# Designing a minibinder against methylmalonyl-CoA mutase

The landmark of this site on methylmalonyl-CoA mutase is a leucine on a loop, a hydrophobic knob with an aspartate, a histidine and an arginine nearby. A 70-residue minibinder lays its second and third helices across it. Every structure and outcome here is a computed prediction, untested by experiment.

Target sequence: MNAAVKPRILIGKPGLDGHDRGAKYVAQILRDAGFEVIYTGIRRSPEQIVDTAVQEDVAAIGLSLLSGAHLALFTRVLELLHDRGADDIVVFGGGTIPPKDIPRLKEMGVAEVFTPGTPARQIVAAIDDCLLHHSVM

Starting binder: PSRLERLARSLLADLEAGNISNAEFDRRAQEISDESERIVADPELYQRMEDTMYKLAQILLMMMKEYENQ

In silico complex, binder last:
């Protein structure tokens, strides 16, 4: 039979930061691991990101974060997904996020938060695990 | 309001007025982003400035909406 097809993941970089090497790096790691990855480019609004995610039927959204806006951006994305009936889409993120805010993000419904030091294999494994657990719900 | 909040509100106003080039927007947006990252990377500073960072994030959401309308 055919090999298992890894799902489609959208990587977005909302906010004001124009430096997207980190977002492109994560996208490439996921592609190398067999995921189909859509990278929206810089400065896409939460609305544009969610619109694309629903249109493309992605399994997950990864946000490459602007410093300091992480709470607001994740909140808005999660609200928009809820409003669309798309709560099944897994949300994860990475960047410079204050450690005290990581539990707050997870309480809101963010599945994983990665830091710049997280090894590539650990990112892939965590996302595989999140998607596996989500699909058996 | 803090300097960072004033910079963000000024940038939003210029964007709304159509009174800014792409290059100028990029430069000013990056200045705000760089300062925000400096604050977030310092736990004591972030704690003191949490309200400022929340207000900045709300202005940012408004900017992103306006930017997509350009």
């Amino acid at each position: 039979m055919n090999a298992a097809v890894k799902p489609r993941i959208l990587i977005g970089k909302p906010g004001l930061d124009g430096h997207d090497r980190g977002a492109k790096y994560v996208a490439q790691i996921l592609r190398d691991a067999g995921f189909e990855v859509i990278y929206t480019g810089i400065r896409r609004s939460p609305e544009q990101i969610v619109d694309t995610a629903v249109q493309e039927d992605v399994a997950a959204i990864g946000l490459s974060l602007l410093s300091g806006a992480h709470l607001a951006l994740f909140t808005r994305v999660l609200e928009l997904l809820h409003d669309r009936g798309a709560d099944d889409i897994v949300v994860f993120g990475g960047g410079t996020i204050p450690p005290k805010d990581i539990p707050r993000l997870k309480e809101m419904g963010v599945a994983e938060v990665f830091t710049p030091g997280t090894p590539a294999r650990q990112i892939v494994a965590a996302i595989d695990d999140c998607l596996l657990h989500h699909s058996v719900m | 309001p803090s300097r960072l909040e004033r910079l963000a509100r000024s940038l939003l106003a210029d964007l709304e007025a159509g009174n800014i080039s792409n290059a100028e927007f990029d430069r000013r947006a990056q200045e705000i982003s760089d300062e925000s990252e400096r604050i977030v990377a310092d736990p004591e500073l972030y704690q003191r400035m949490e309200d400022t960072m929340y207000k900045l994030a709300q202005i940012l959401l408004m900017m992103m909406k306006e930017y997509e309308n350009q």

That leucine is target Leu16, surrounded by binder Ala29, Ile32, Ser33, Leu60 and Met63. Toward one end of the interface the binder meets target Arg43 and Gln48; toward the other it crosses the loop around target Ser67 to reach Thr96, Pro98, Lys100 and Asp101. Each mutant is made from the best design so far, the parent sequence, and its mutations are carried forward only if predicted binding improves.

## S36V/V40S

Binder Ser36 grazes target Ser67, while binder Val40 rests against target Ser67, Thr96 and Pro98. The model's output for S36V/V40S is severely impaired binding. The new Val36 leans on Ser67, but Ser40 hardly reaches the old valine's partners. Moving the valine one helical turn probably sacrifices more packing than it recovers.

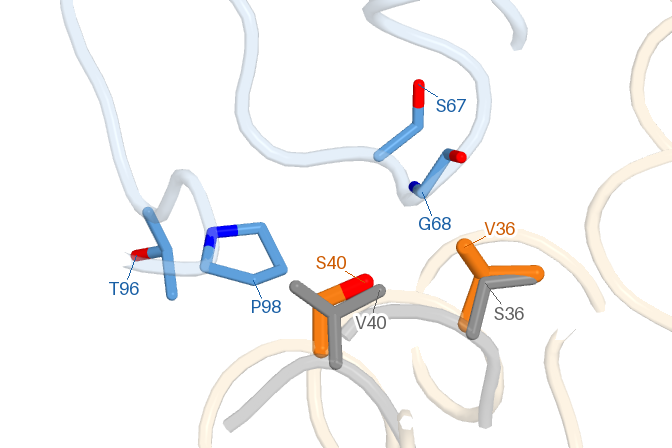
S36V/V40S near target Ser67, Thr96 and Pro98, with old side chains gray, new ones orange and target residues blue. Only one of the repeated predictions is pictured each time, with dashes for its possible hydrogen bonds; the text follows the consensus of the predictions, so the two can differ.

## Y46H/A57L

Binder Tyr46 lies against target Pro98, Lys100 and Asp101, hydrogen bonding to the last, and binder Ala57 touches target Ala69. In terms of predicted binding, Y46H/A57L makes the binder far inferior to the parent sequence. The mutant cannot be placed reliably. Histidine may be too short for the tyrosine's job, or leucine too large for the alanine's space.

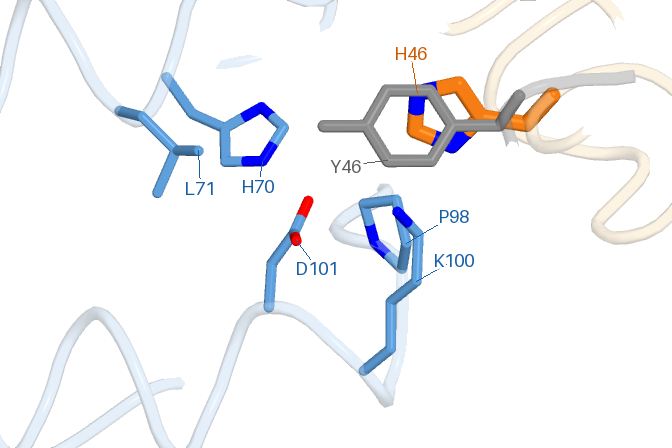
Y46H beside target Pro98, Lys100 and Asp101.

## D26Q/Q30Y

Binder Asp26 forms a salt bridge with target Arg43, and binder Gln30 hydrogen bonds to target Asp17, His19 and the Gly18 backbone. The short version for D26Q/Q30Y is that much worse binding is expected. No dependable pose emerges, but glutamine lacks the charge for the salt bridge, and tyrosine is unlikely to reproduce an amide's hydrogen bonds.

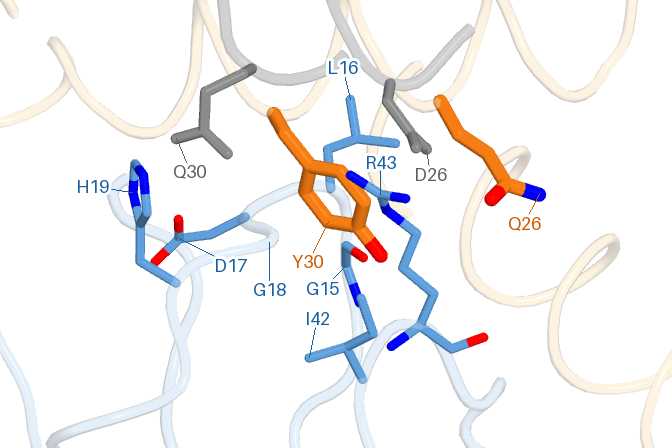
D26Q/Q30Y laid onto the earlier design's pose, with target Asp17, Gly18, His19 and Arg43.

## D26G/Q30E

The same binder residues, partners of target Arg43 and the Asp17 loop, now become glycine and glutamate. The modelled interaction with the target suffers. Gly26 scarcely reaches Arg43, Glu30 touches Asp17 and His19 without hydrogen bonding, and the contacts around target Leu16 rearrange. A likely contributor is that glutamate, although shaped like glutamine, has no side-chain donor to offer this loop.

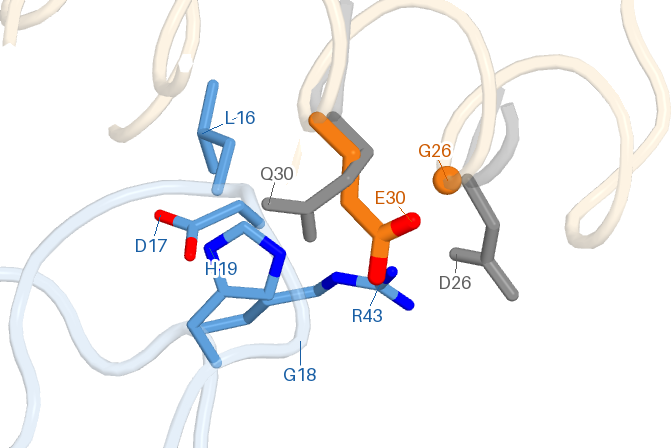
D26G/Q30E with target Asp17, His19 and Arg43.

## E37M/Y46F

Binder Glu37 touches target Ser67 and hydrogen bonds to target Thr96, while binder Tyr46 bonds to target Asp101. Computed binding for E37M/Y46F is much weaker. The binder's position becomes uncertain. Both mutations keep bulk but remove a hydrogen-bonding group, suggesting that size alone is insufficient at one or both positions.

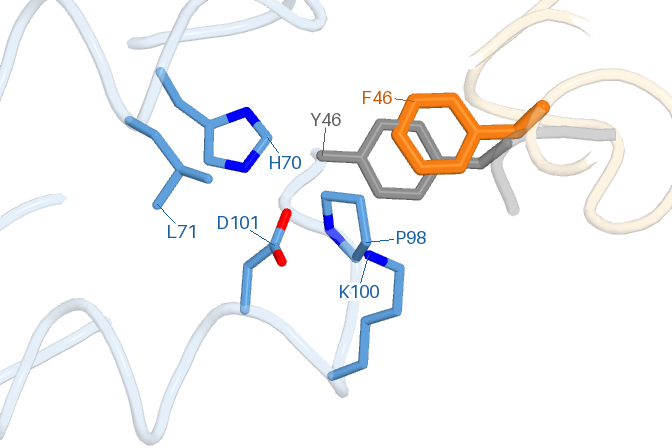
Y46F near target Pro98, Lys100 and Asp101.

## Q58P/E68N

In helix 3, binder Gln58 only brushes target Ala72, and binder Glu68 hydrogen bonds to target Ser45 and touches Gln48. According to the prediction, Q58P/E68N binds better than the parent sequence, and it becomes the new parent.

Asn68 hydrogen bonds to target Gln48 and the Arg43 backbone, while Pro58 makes no lasting contact. Elsewhere, binder Tyr54 gains packing against target Leu71 and a hydrogen bond to Arg104, and binder Leu61 meets target Leu73, though binder Leu60 leaves target Gly15. The short amide may suit this polar edge, and proline may bend the helix into the new contacts, but their contributions cannot be separated.

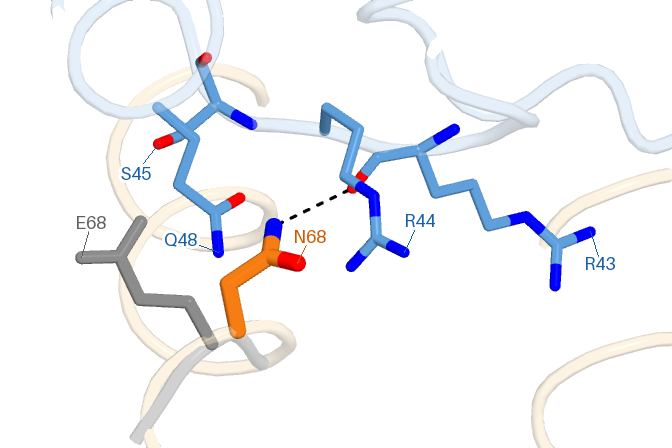
E68N with target Arg43, Ser45 and Gln48.

## Y46K/Y54D

Binder Tyr46 and Tyr54 each combine packing with a hydrogen bond, to target Asp101 and Arg104 respectively. For Y46K/Y54D, the model returns greatly impaired binding. Lys46 only skims target Pro98 and Asp101, Asp54 finds no stable partner, and binder Glu37 and Val40 let go of target Thr96. Losing the rings seems to loosen this whole end.

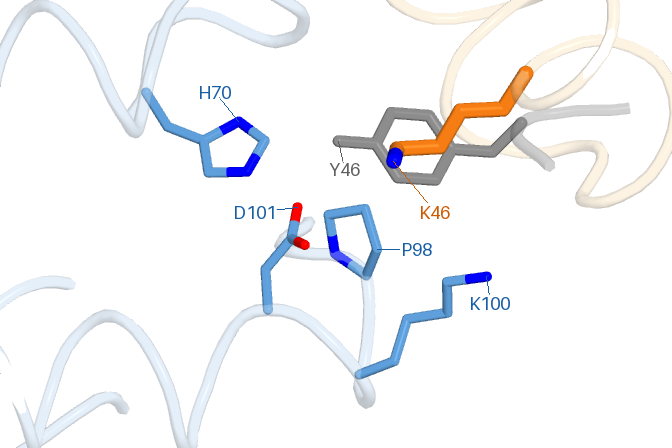
Y46K beside target Pro98, Lys100 and Asp101.

## E37R/L61P

Binder Glu37 hydrogen bonds to target Thr96, and binder Leu61 sits against target Leu73. E37R/L61P is predicted to leave the binder far inferior to the parent sequence. Without a trustworthy pose the reason is conjecture: arginine reverses the charge beside Thr96, and another proline may distort helix 3 too much.

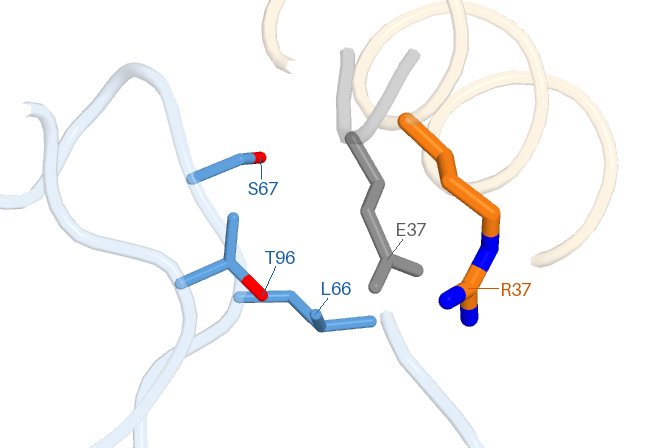
E37R superimposed on the earlier design's pose, with target Leu66, Ser67 and Thr96.

## Y46R/N68R

Binder Tyr46 bonds to target Asp101 at one end of the interface, and binder Asn68 to target Arg43 and Gln48 at the other. In short, Y46R/N68R is expected to bind much worse. The model settles on no clear arrangement, perhaps because both ends are disturbed at once, each near a positive target side chain.

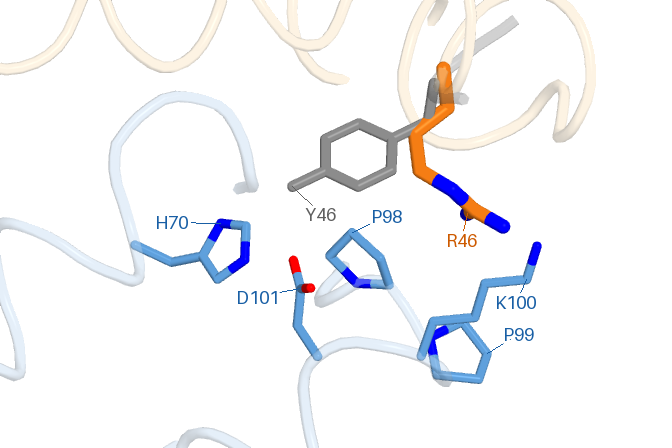
Y46R with target Pro98, Lys100 and Asp101.

## F25Y/E37Q

Binder Phe25 lies against target Arg43, and binder Glu37 bonds to target Thr96. With F25Y/E37Q, the predicted interaction suffers badly. There is no reliable pose to explain why such conservative mutations cost so much. The added hydroxyl may not fit, or position 37 may need its carboxylate.

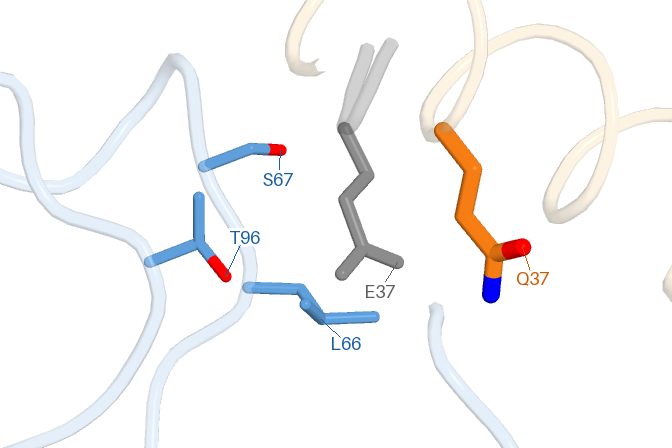
E37Q laid onto the earlier design's pose, near target Leu66, Ser67 and Thr96.

## F25Y/L61F

Binder Phe25 and Leu61 contact target Arg43 and Leu73 respectively. For F25Y/L61F, the computation gives far weaker binding. The placement is again uncertain. Suspicion falls on F25Y, shared with the previous mutant, but it has not been tested alone.

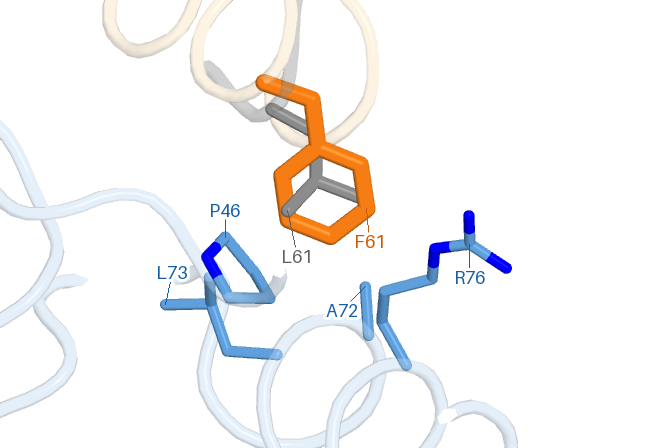
L61F among target Pro46, Ala72, Leu73 and Arg76.

## A29M/E50R

Binder Ala29 touches target Leu16, and binder Glu50 forms salt bridges with target Lys100 and Arg104, though it also lies near Asp101. According to the prediction, A29M/E50R binds far worse than the parent sequence. Arg50 loses those bridges and puts positive charge beside Lys100. Met29 still touches Leu16, but binder Ile32 and Ser33 no longer do, so repulsion and crowding may both contribute.

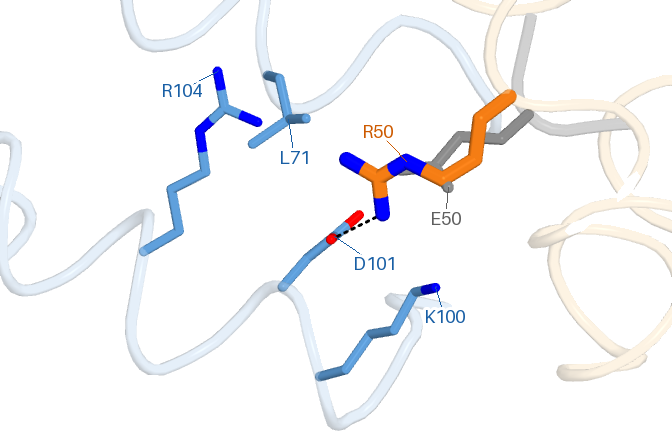
E50R with target Lys100, Asp101 and Arg104.

## A29S/V40L

Binder Ala29 adjoins target Leu16, and binder Val40 nestles among target Ser67, Thr96 and Pro98. The model reports impaired binding for A29S/V40L. Ser29 keeps Leu16 and adds a hydrogen bond to target Arg43, while Leu40 trades Thr96 for target Gly68. Binder Met53 loses Gly68 and binder Tyr54 its bond to target Arg104, so the longer leucine may be displacing helix 3.

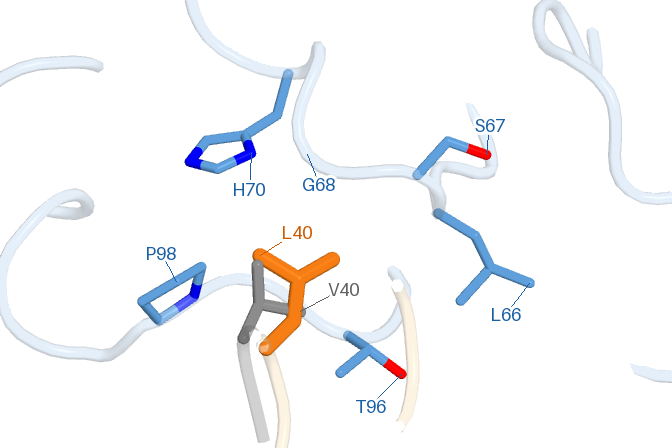
V40L among target Ser67, Gly68, Thr96 and Pro98.

## L60F/N68M

Binder Leu60 flanks target Leu16, and binder Asn68 bonds to target Gln48 and the Arg43 backbone. In modelled binding, L60F/N68M is far inferior to the parent sequence. Phe60 still meets Leu16 and Met68 still touches Gln48, but the asparagine's hydrogen bonds are gone, and binder Asp34 now approaches the like-charged target Asp17. The lost bonds are a plausible cause, as is the ring's bulk.

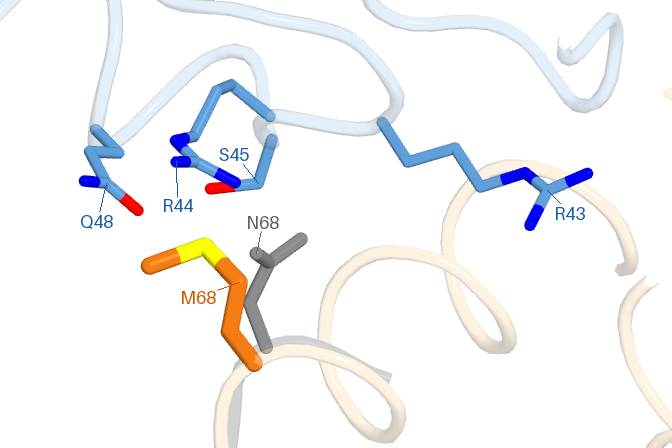
N68M near target Arg43, Ser45 and Gln48.

## I32W/Y46F

Binder Ile32 touches target Leu16, while binder Tyr46 spans target Pro98, Lys100 and Asp101. The short version for I32W/Y46F is much worse predicted binding. Trp32 keeps Leu16, but Phe46 retains only Pro98, and binder Tyr54 switches its hydrogen bond from target Arg104 to Asp101. Together with the earlier Y46F mutant, this suggests that the hydroxyl matters, although tryptophan may carry its own cost.

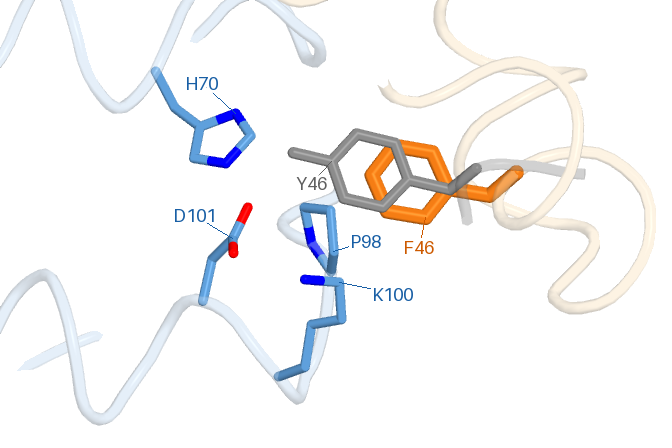
Y46F with target His70, Pro98, Lys100 and Asp101.

## Q30K/N68R

Both binder amides make hydrogen bonds, Gln30 to the target's Asp17 loop and Asn68 to its Arg43 and Gln48. The computed interaction suffers heavily with Q30K/N68R. Lys30 makes no persistent contact despite the nearby aspartate, and Arg68 merely rests against Gln48. These sites appear to reward hydrogen-bond geometry that long cations cannot supply.

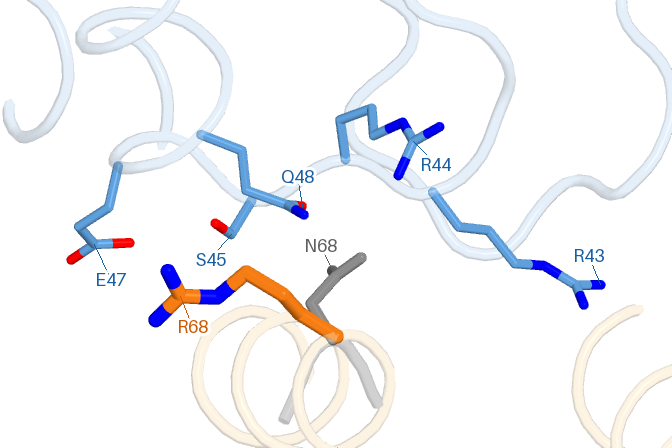
N68R beside target Arg43, Glu47 and Gln48.

## Q30A/S33E

Binder Gln30 bonds to target Asp17, Gly18 and His19, and binder Ser33 touches target Leu16 and Asp17. Computed binding for Q30A/S33E is weaker. Ala30 loses hold of the loop, and Glu33 brings a negative charge against Asp17. Either could account for the decline.

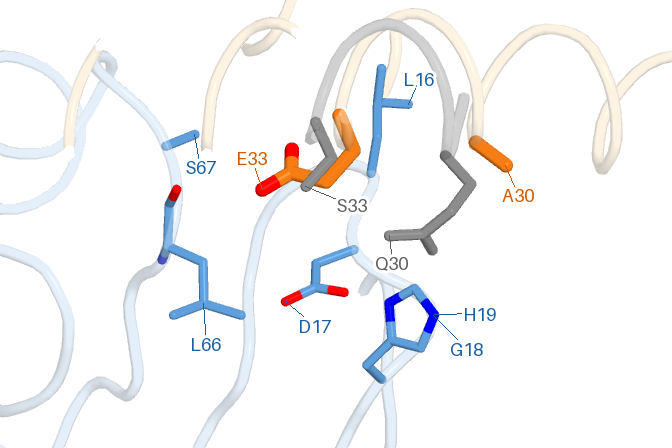
Q30A/S33E with target Leu16, Asp17, Gly18 and His19.

## D26Q/L61M

Binder Asp26 pairs with target Arg43, and binder Leu61 touches target Leu73. The prediction has D26Q/L61M binding worse than the parent sequence. Met61 spreads over target Pro46, Ala72, Leu73 and Arg76, but Gln26 only grazes Arg43, and binder Phe25 loses it too. The broader packing apparently fails to repay the loosened grip on the arginine.

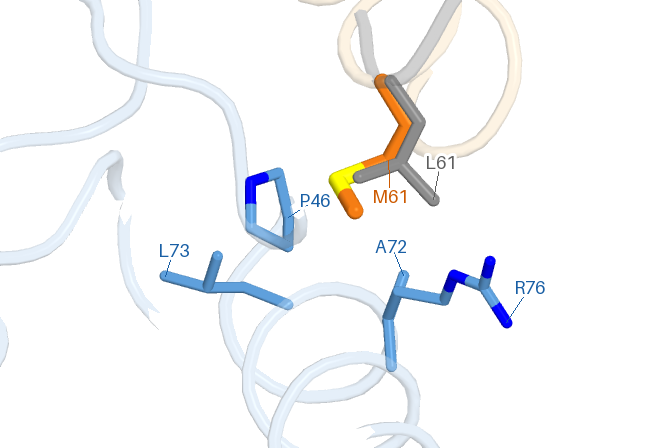
L61M among target Pro46, Ala72, Leu73 and Arg76.

## S33A/Y54H

Binder Ser33 sits against target Leu16 and Asp17, while binder Tyr54 touches target Leu71 and bonds to Arg104. The model's output for S33A/Y54H is improved binding, and both mutations are kept.

Ala33 holds the serine's contacts, whereas His54 only brushes Leu71. Binder Ser36 gains a hydrogen bond to the backbone of target Ser67 as binder Val40 leaves that residue, and binder Lys65 forms a salt bridge with target Glu47. Alanine favors a helix and plausibly suits the neighboring leucine, but the smaller histidine could also let the binder settle differently.

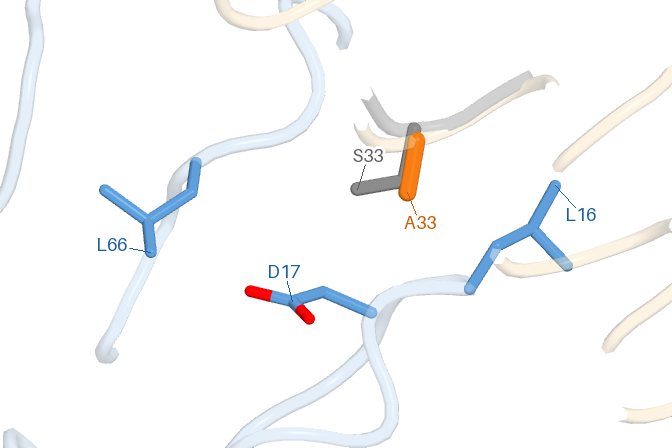
S33A beside target Leu16, Asp17 and Leu66.

## The design with S33A/Y54H/Q58P/E68N

The best design carries these four mutations and is predicted to bind far better than the starting binder, with a confidently modelled interface.

Final binder: PSRLERLARSLLADLEAGNISNAEFDRRAQEIADESERIVADPELYQRMEDTMHKLAPILLMMMKEYNNQ

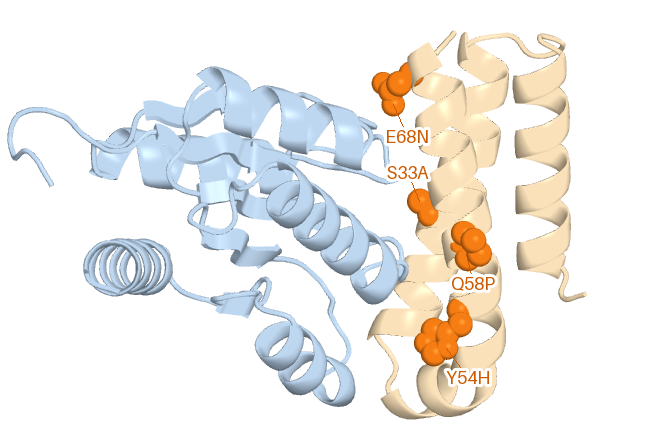
The whole final complex, with the target pale blue, the binder pale orange and side chains that differ from the start as orange spheres.

## What this target wants from a binder

Because mutations always come in pairs here, preferences at single positions are inferences. Around target Leu16, the predictions favor a snug nonpolar cup made of binder Ala29, Ile32, Ala33, Leu60, Met63 and Met64. Binder Val40 extends the packing to target Thr96 and Pro98, binder Ala57 to target Ala69, and binder Leu61 to target Pro46 and Leu73.

Around that packing, they favor precisely matched polar groups. The binder does best with an aspartate at 26 facing target Arg43, which binder Phe25 and Tyr67 flank, and with acids at 37 and 50 for target Thr96 and Lys100. Neutral amides suit binder positions 30 and 68, where they bond to the target's backbone and to its Asp17, His19 and Gln48. A tyrosine at binder position 46 both covers target Pro98 and bonds to Asp101.

The predictions argue against replacing these polar residues with lysine or arginine, stripping their hydrogen-bonding groups, or crowding Leu16 with larger side chains. They favor designs that add contacts while leaving these anchors in place.